Edits to a 64-residue minibinder against a cupin-family protein

The target is a quercetin dioxygenase-like cupin family protein from Pseudomonadota, and the sequence shown may be one domain of it.

Target sequence: MNRVFRLASILTAAMTLSAPLQSAKAADATHAASAVNLANGGRTAGTPPPAKDTVVLQRVPVAGTHREMGMGIAEFPPNAAKPRHKATGPEVAYVLEGEVTVQVDGQPDQIVHAGESYRMPANVVHVTKAGPAGAKVLATWAWTPGKPFNVAAPN

Starting design: MSDEEEIEEIIEELREEFKEHFTEEFFEKAVKNHLEVVKELGLPPAFLKLFVELMLNMIIKLKQ

Co-folded model of the target and the binder:
């Protein structure tokens, strides 16, 4: 018996396991539009390739609030980035593979290696980019469904 | 019971749950990061346990 399956007992604390199907439906529409744009446009010269859209694995209601905790995997091709943006809620992330550099104006760059984690407070504008081997990141975030989570903040 | 006392109990429960899977250094950082999220969102301490278990159990599953 694999000790990992104690994960399922946590999720049953919500009485009904939040199935990823609801987030998959919304994510499918957004994902399809993003994938088409990436395939058609490619990269402009001098910009890093975009990170892949996050694949949502779980969504858990935060009881007694209008918030939801999400969890998903973001995959970064070699040298890919999530461009300058802010999230409307806090995030905690764990680097599964590779490494990322997190850039916040006015702060030293933070390099996060595989096996390490980092936290991003809500509404902090940042860039996240992978190194030459790419990266795979497990993220948890809190947000208010029905409102945007990632907000572009060019410049 | 104060929130601080409840948080301490939750941390010890989590430590026992995960001690064979993660180093103490990683565990304490994961707890600190999620505690800051709980505080930022103004949530009761019980959500610390939920958020830490959610992430750490998923890491265990993914690294099999």
């Amino acid at each position: 018996m694999n000790r990992v399956f104690r994960l399922a007992s946590i999720l049953t604390a919500a009485m009904t396991l939040s199935a990823p199907l609801q987030s998959a439906k919304a994510a499918d529409a957004t994902h399809a539009a993003s994938a088409v744009n990436l395939a058609n446009g490619g990269r402009t010269a001098g910009t890093p390739p975009p990170a892949k859209d996050t694949v949502v694995l779980q969504r858990v209601p935060v009881a007694g609030t209008h918030r939801e905790m999400g969890m998903g995997i973001a995959e970064f091709p070699p040298n890919a980035a999530k461009p300058r943006h802010k999230a409307t809620g806090p995030e905690v992330a764990y680097v599964l593979e590779g490494e990322v550099t997190v850039q916040v104006d006015g702060q030293p760059d933070q390099i996060v290696h595989a096996g390490e984690s980092y936290r991003m407070p809500a509404n902090v504008v940042h860039v996240t980019k992978a190194g030459p081997a790419g990266a795979k990141v497990l993220a948890t975030w809190a947000w208010t469904p029905g409102k945007p989570f990632n907000v572009a903040a060019p410049n | 019971m104060s929130d601080e006392e409840e948080i301490e109990e939750i941390i010890e429960e989590l430590r026992e749950e995960f001690k064979e899977h993660f180093t103490e250094e990683f565990f304490e950082k994961a707890v600190k990061n999620h505690l800051e999220v709980v505080k930022e969102l103004g949530l009761p301490p019980a959500f610390l346990k939920l958020f830490v278990e959610l992430m750490l159990n998923m890491i265990i599953k993914l690294k099999q």

Every structure and every outcome described here is a computed prediction, not a laboratory measurement.

The first design carries a single edit, F47Y, in helix 3 of the binder. In the starting design, which serves as the first running best, F47 packs against V62 and A63 of the target. The edit is predicted to be neutral, and the running best keeps F47. In the model Y47 still packs against the target's V62 and adds a hydrogen bond to the backbone of A63. Tyrosine keeps the aromatic ring and adds a hydroxyl, so the new polar contact probably does little more than make up for what changes around it.

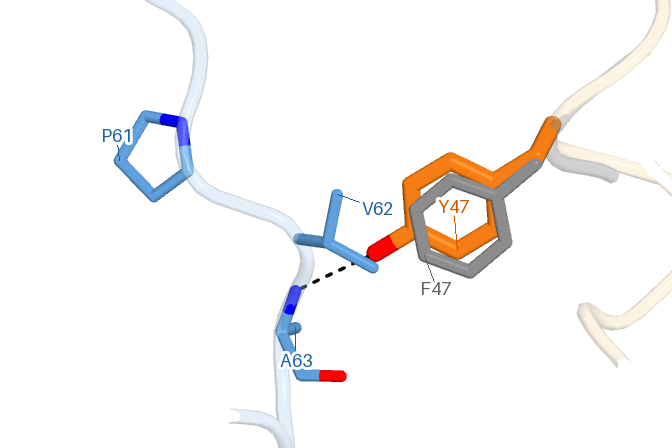
Close-up of F47Y, with the old side chain in gray, the new one in orange and the target's P61, V62 and A63 in blue. Each close-up shows one of several predicted models, with close polar atoms joined by dashes; the text follows the consensus of the predictions, so the two can differ.

The next design combines two edits in helix 2, N33Y and E40D. Binder residue N33 packs against V92 and R119 of the target and hydrogen-bonds to S117, while E40 packs against P90 and P121 and hydrogen-bonds to the backbone of A122. The pair is predicted to be strongly deleterious, and neither edit is kept. The model gives no trustworthy placement for the changed binder, so its new contacts cannot be read. Tyrosine is much larger than asparagine and aspartate is shorter than glutamate, so either change could disturb these polar contacts, but this design cannot say which one matters more.

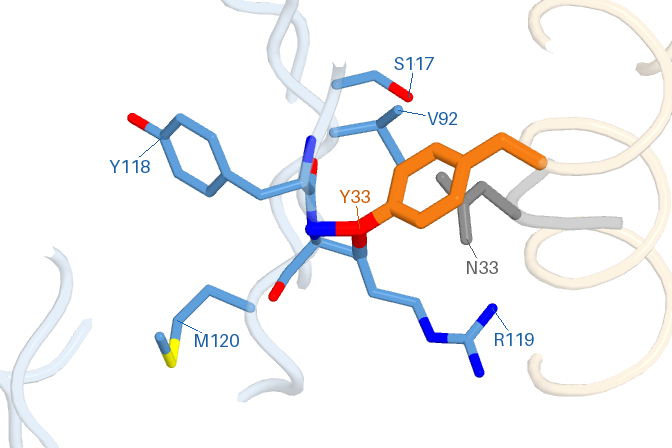
Close-up of N33Y, with the target's V92, S117, Y118, R119 and M120.

M58K and Q64Y come next, both towards the end of the binder. M58, in helix 3, packs against L57, Q58, M71 and L138 of the target; Q64, in the loop at the chain's end, has no lasting contact with it. This design is a poorer predicted binder than the running best, which stays unchanged. K58 still reaches the target's L57, M71 and L138 but no longer packs against Q58, and Y64 touches nothing steadily. A likely reason is that lysine brings a positive charge into a largely hydrophobic patch, though the two edits are not separated here.

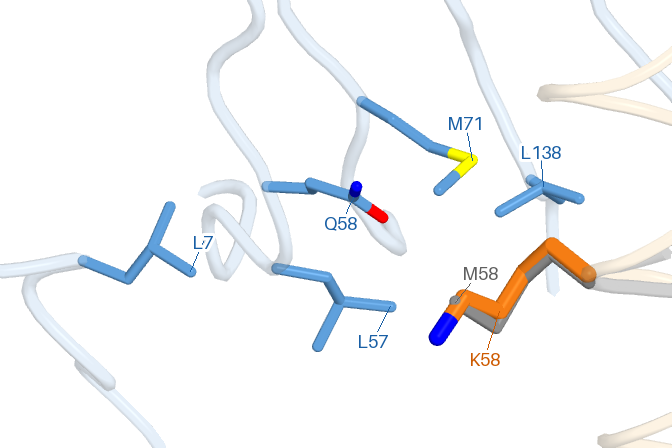
Close-up of M58K, with the target's L7, L57, Q58, M71 and L138.

Another design changes position 58 again, this time as M58A, together with L43K. L43 lies in the loop between helices 2 and 3 and packs against the target's V62; M58 has the four contacts just described. Predicted affinity falls a long way, and both original residues remain in the running best. K43 now packs against the target's T65 instead of V62, and A58 keeps only M71 and L138. Elsewhere the binder gains some contacts: H34 hydrogen-bonds to the target's T140, L50 packs against V60 and L54 against Q58. These do not rescue the design. Both edits remove hydrophobic surface from the interface, which may be why it suffers, but their shares of the loss cannot be told apart.

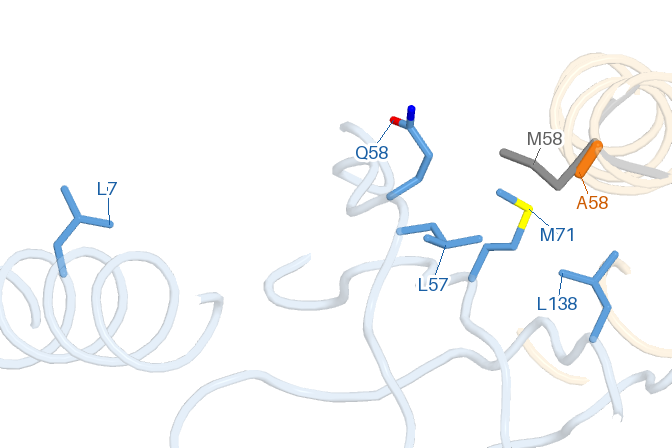
Close-up of M58A, with the target's L7, L57, Q58, M71 and L138.

E40D returns in the next design, now paired with K61R in helix 3. E40 has its contacts with the target's P90 and P121 and its hydrogen bond to the backbone of A122, whereas K61 makes no steady contact. The modelled interaction gets weaker, and the running best is not replaced. D40 forms a salt bridge with the target's R119 but gives up all three of E40's contacts, while R61 only grazes Q58. Binder residue L41 also loses A142, and L54 exchanges M71 for M69. Aspartate is one carbon shorter than glutamate, so it may be unable to keep the original contacts, and the new salt bridge does not appear to make up for them.

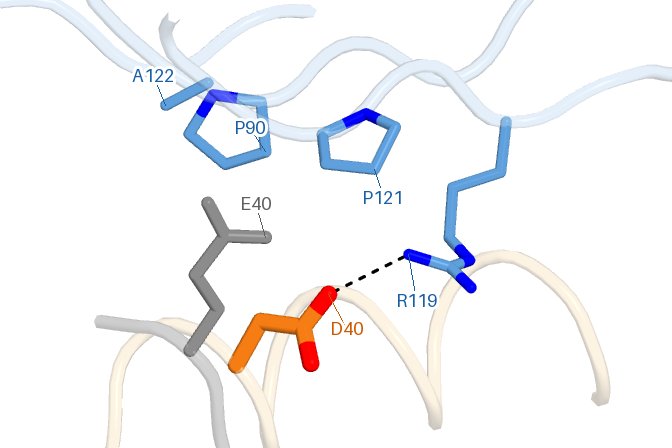
Close-up of E40D, with the target's P90, R119, P121 and A122.

The following design makes one edit in helix 2, H34E. H34 packs against the target's V92. Predicted binding is essentially unchanged, so the running best keeps the histidine. E34 packs against the same valine, and F51 of the binder gains a contact with V62. Since both side chains are polar and touch the same residue, it is plausible that the model finds little to choose between them.

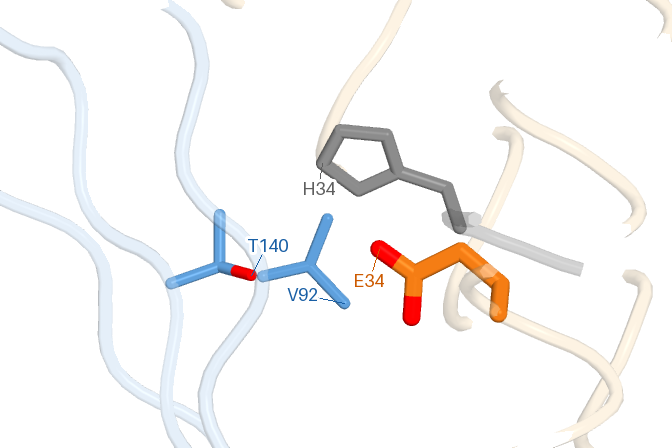
Close-up of H34E, with the target's V92 and T140.

K61Y is tested alone in the next design. K61, in helix 3, has no steady contact with the target. The result is about level with the running best, which is left as it was. Y61 has no steady contact either, and with nothing for the new ring to pack against, a neutral prediction is unsurprising.

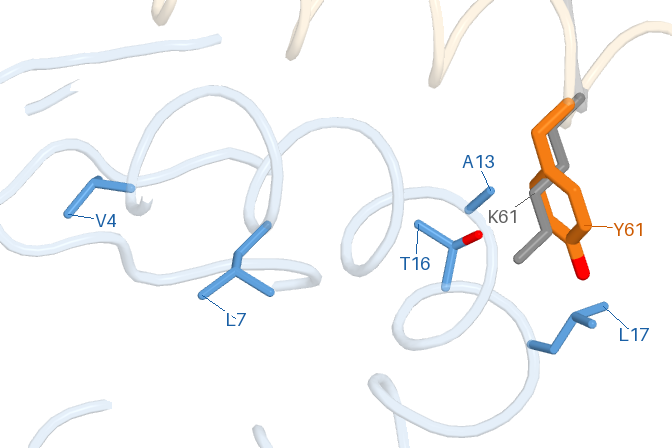
Close-up of K61Y, with the target's V4, L7, A13, T16 and L17.

Two edits on different helices follow, K29V in helix 2 and I59Y in helix 3. K29 lies close to the target's S117 but makes only a marginal contact, while I59 packs against the target's Y94. The combination is predicted to be far worse than the running best, and neither edit is carried forward. No reliable placement emerges for the edited binder, so the contacts do not explain the drop. Tyrosine is bulkier than isoleucine and may not fit where I59 sits, but K29V was changed at the same time and could also contribute.

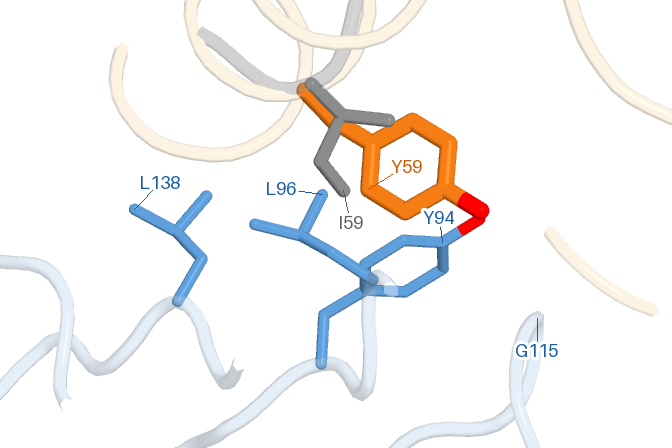
Close-up of I59Y, with the variant laid onto the earlier design's pose and the target's Y94, L96, G115 and L138 shown.

Q64N alters the loop at the end of the binder. Q64 makes no steady contact with the target. The edit is predicted to be neutral, and the glutamine stays. N64 makes no steady contact either, although the modelled position of the binder shifts. The change is between two similar polar side chains, away from the interface, which fits the flat result.

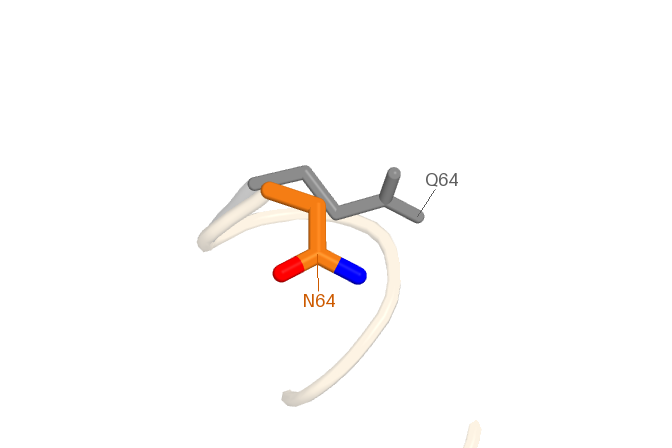
Close-up of Q64N, with the old binder laid onto the new pose and no target residue close enough to be drawn.

In the next design L54A shortens a side chain in helix 3. L54 packs against V60 and M71 of the target. This is a better predicted binder, and it becomes the running best, so position 54 is now alanine. A54 only brushes the target's Q58, M69 and M71, while L50 of the binder takes up a contact with V60. The contacts do not account for the gain, since the edited residue touches less than before; they suggest only that leucine's larger hydrophobic side chain is not needed here.

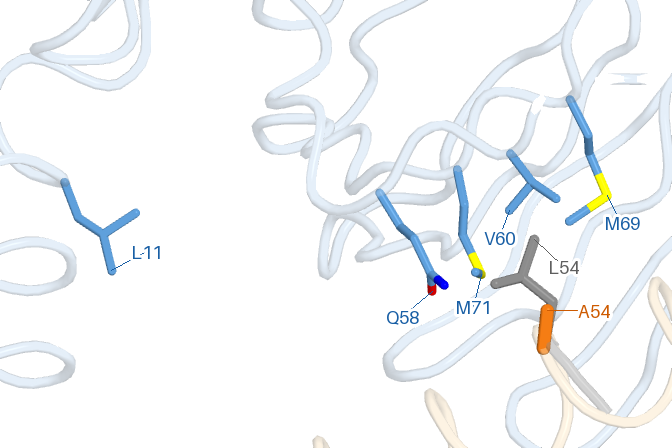
Close-up of L54A, with the target's L11, Q58, V60, M69 and M71.

F51L changes another residue of helix 3. In the running best, F51 packs against V62 and M69 of the target. Predicted affinity falls sharply, and the phenylalanine is retained. L51 holds on to M69 but loses V62. Nearby, A54 gains M69 and M55 gains A93, while L50 loses V60 and I59 loses L138. Leucine is smaller than phenylalanine and has no aromatic ring, which may leave this part of the interface less well filled.

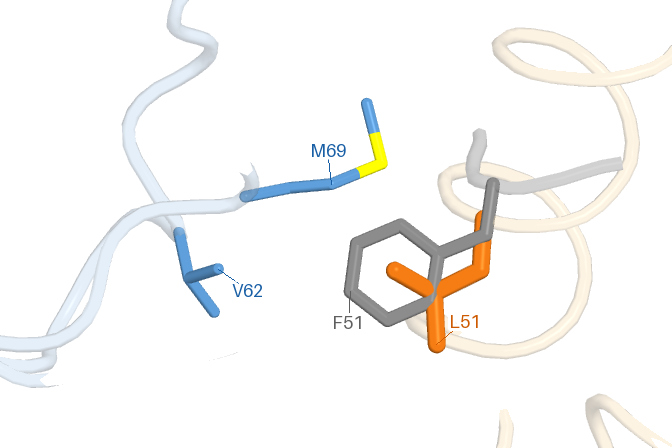
Close-up of F51L, with the target's V62 and M69.

The next pair is H34I in helix 2 and F47L in helix 3. H34 packs against the target's V92, and F47 against V62. Together the edits are predicted to be strongly deleterious, and the running best keeps both original residues. The model does not place this binder with any confidence, so there are no new contacts to interpret. Position 34 has accepted a polar replacement and position 47 an aromatic one; these edits introduce an aliphatic side chain at each. Which of them does the damage remains open.

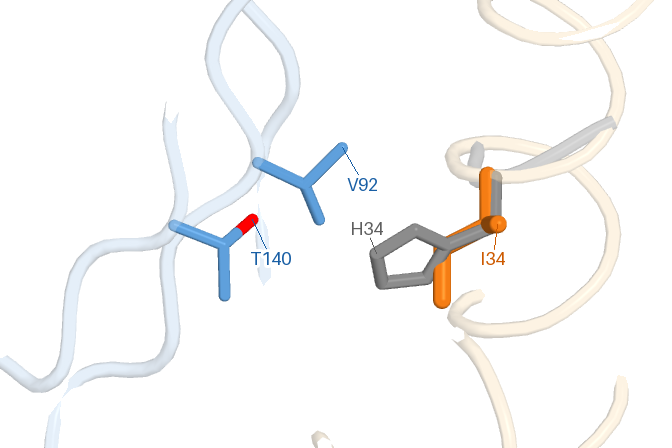
Close-up of H34I, with the variant laid onto the earlier design's pose and the target's V92 and T140 shown.

M58K is now tried by itself, on the binder that carries A54. M58 still packs against L57, Q58, M71 and L138 of the target. The design is a much poorer predicted binder, and methionine stays. K58 again keeps L57, M71 and L138 while losing Q58; M55 gains A93, and K63 loses Y94. With no second edit present, the loss can be assigned to this substitution, and a charged side chain among mostly hydrophobic neighbours is a reasonable explanation.

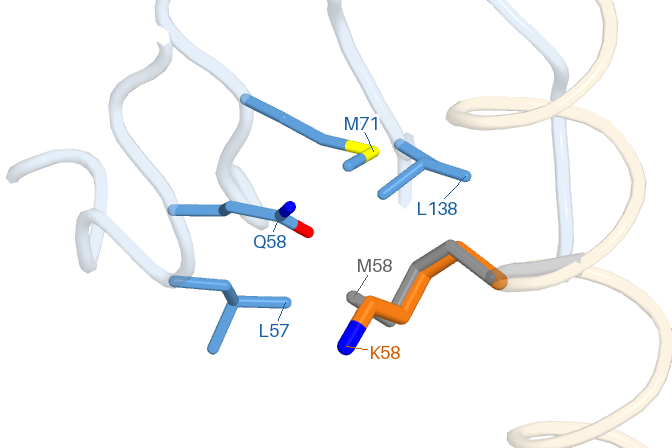
Close-up of M58K on the binder carrying A54, with the target's L57, Q58, M71 and L138.

E36A removes a charged side chain from helix 2. E36 packs against the target's R119. The outcome is neutral by prediction, and the running best keeps glutamate. A36 still packs against R119. Although the opposite charges of glutamate and arginine might be expected to help, the model appears to gain little from them at this position.

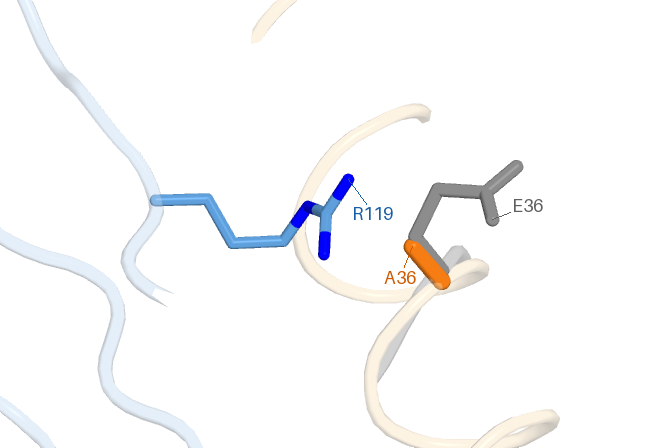
Close-up of E36A, with the target's R119.

A further design joins H34E in helix 2 with A54Q in helix 3. H34 packs against the target's V92, and A54 only brushes Q58, M69 and M71. Predicted binding is improved, and both edits pass into the new running best. E34 keeps the contact with V92, while Q54 packs against V60, M69 and M71. L50 swaps V60 for V62, F51 gains A142, and K63 loses Y94. H34E alone was neutral in the earlier background, so the longer side chain at position 54 may account for much of the gain, but A54Q has not been tested without it.

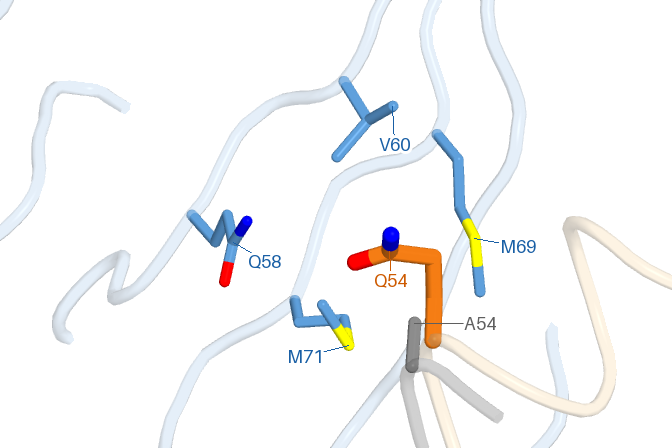
Close-up of A54Q, with the target's Q58, V60, M69 and M71.

M55F puts an aromatic ring into the middle of helix 3. M55 packs against V92 and T140 of the target. The modelled interaction gets stronger, and F55 joins the running best. The new side chain packs against V92, A93, Y94, S117, L138 and T140. Binder residue F26 also gains E116 and S117, while N33 loses its hydrogen bond to S117. The larger aromatic side chain probably helps by covering more of the target's surface, enough to outweigh that lost bond.

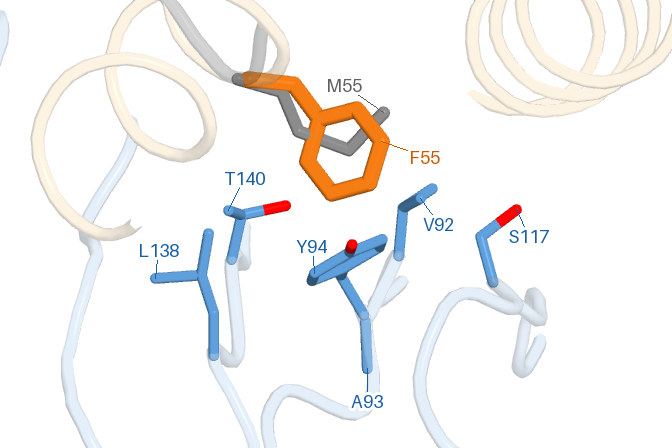
Close-up of M55F, with the old binder laid onto the new pose and the target's V92, A93, Y94, S117, L138 and T140 shown.

F51Y returns to position 51. In the running best, F51 packs against V62, M69 and A142 of the target. The edit is predicted to be deleterious, and F51 remains. Y51 keeps V62 and M69 but loses A142. The ring is still there, so the added hydroxyl, a polar group in a hydrophobic setting, is the likelier source of the trouble.

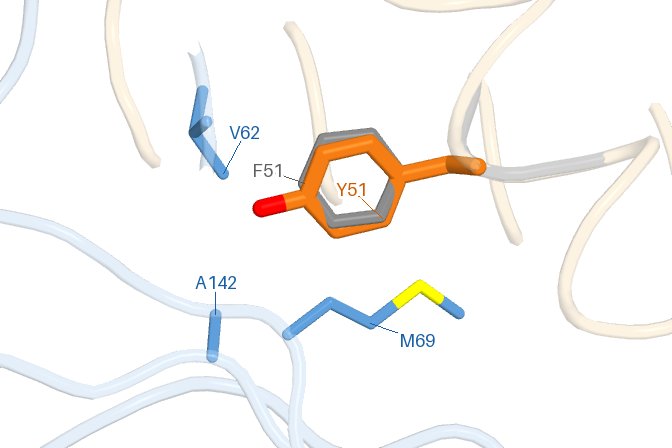
Close-up of F51Y, with the target's V62, M69 and A142.

The best design overall is therefore the one that gained M55F. It differs from the start by H34E, L54Q and M55F, and it is predicted to be a far better binder than the starting design.

Final design: MSDEEEIEEIIEELREEFKEHFTEEFFEKAVKNELEVVKELGLPPAFLKLFVEQFLNMIIKLKQ

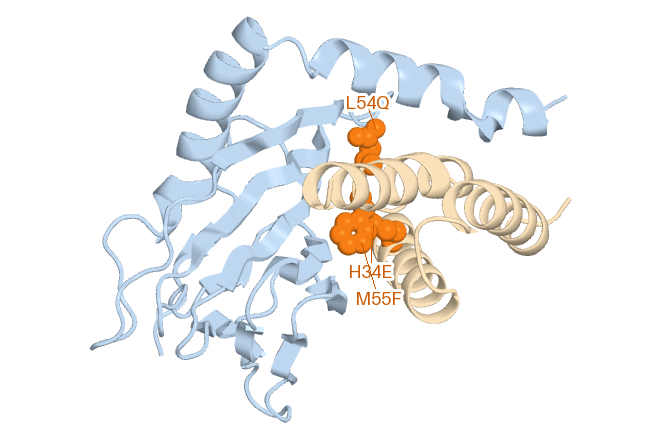
The whole final complex, with the target in pale blue, the binder in pale orange and the side chains that differ from the start as orange spheres.

Taken together, the predictions favor a binder that lays a hydrophobic face of helix 3 across the target's strands and frames it with polar contacts from helix 2. Position 55 favors a large aromatic side chain, which reaches from V92 to T140. Position 51 favors phenylalanine in particular, as both leucine and tyrosine score worse there. Position 58 favors methionine beside L57, M71 and L138: lysine is unfavorable on its own, and alanine fares badly in company with L43K. Position 54 does not need leucine; alanine is predicted to be better, and glutamine, introduced with H34E, better again.

In helix 2, glutamate at position 40 appears worth keeping for its contacts with P90, P121 and the backbone of A122, since both designs with aspartate there do worse, though each carries a second edit. Position 34 tolerates histidine or glutamate against V92, and position 47 tolerates phenylalanine or tyrosine against V62. Aliphatic replacements at these two positions are best treated with caution, as they were tried only together. The same caution applies to N33Y, L43K, K29V and I59Y, each seen only in a poor pair. Positions 36, 61 and 64 offer little to gain from the single edits tried. What the predictions advise against most clearly is placing a charge at position 58, or giving up the phenylalanine at position 51.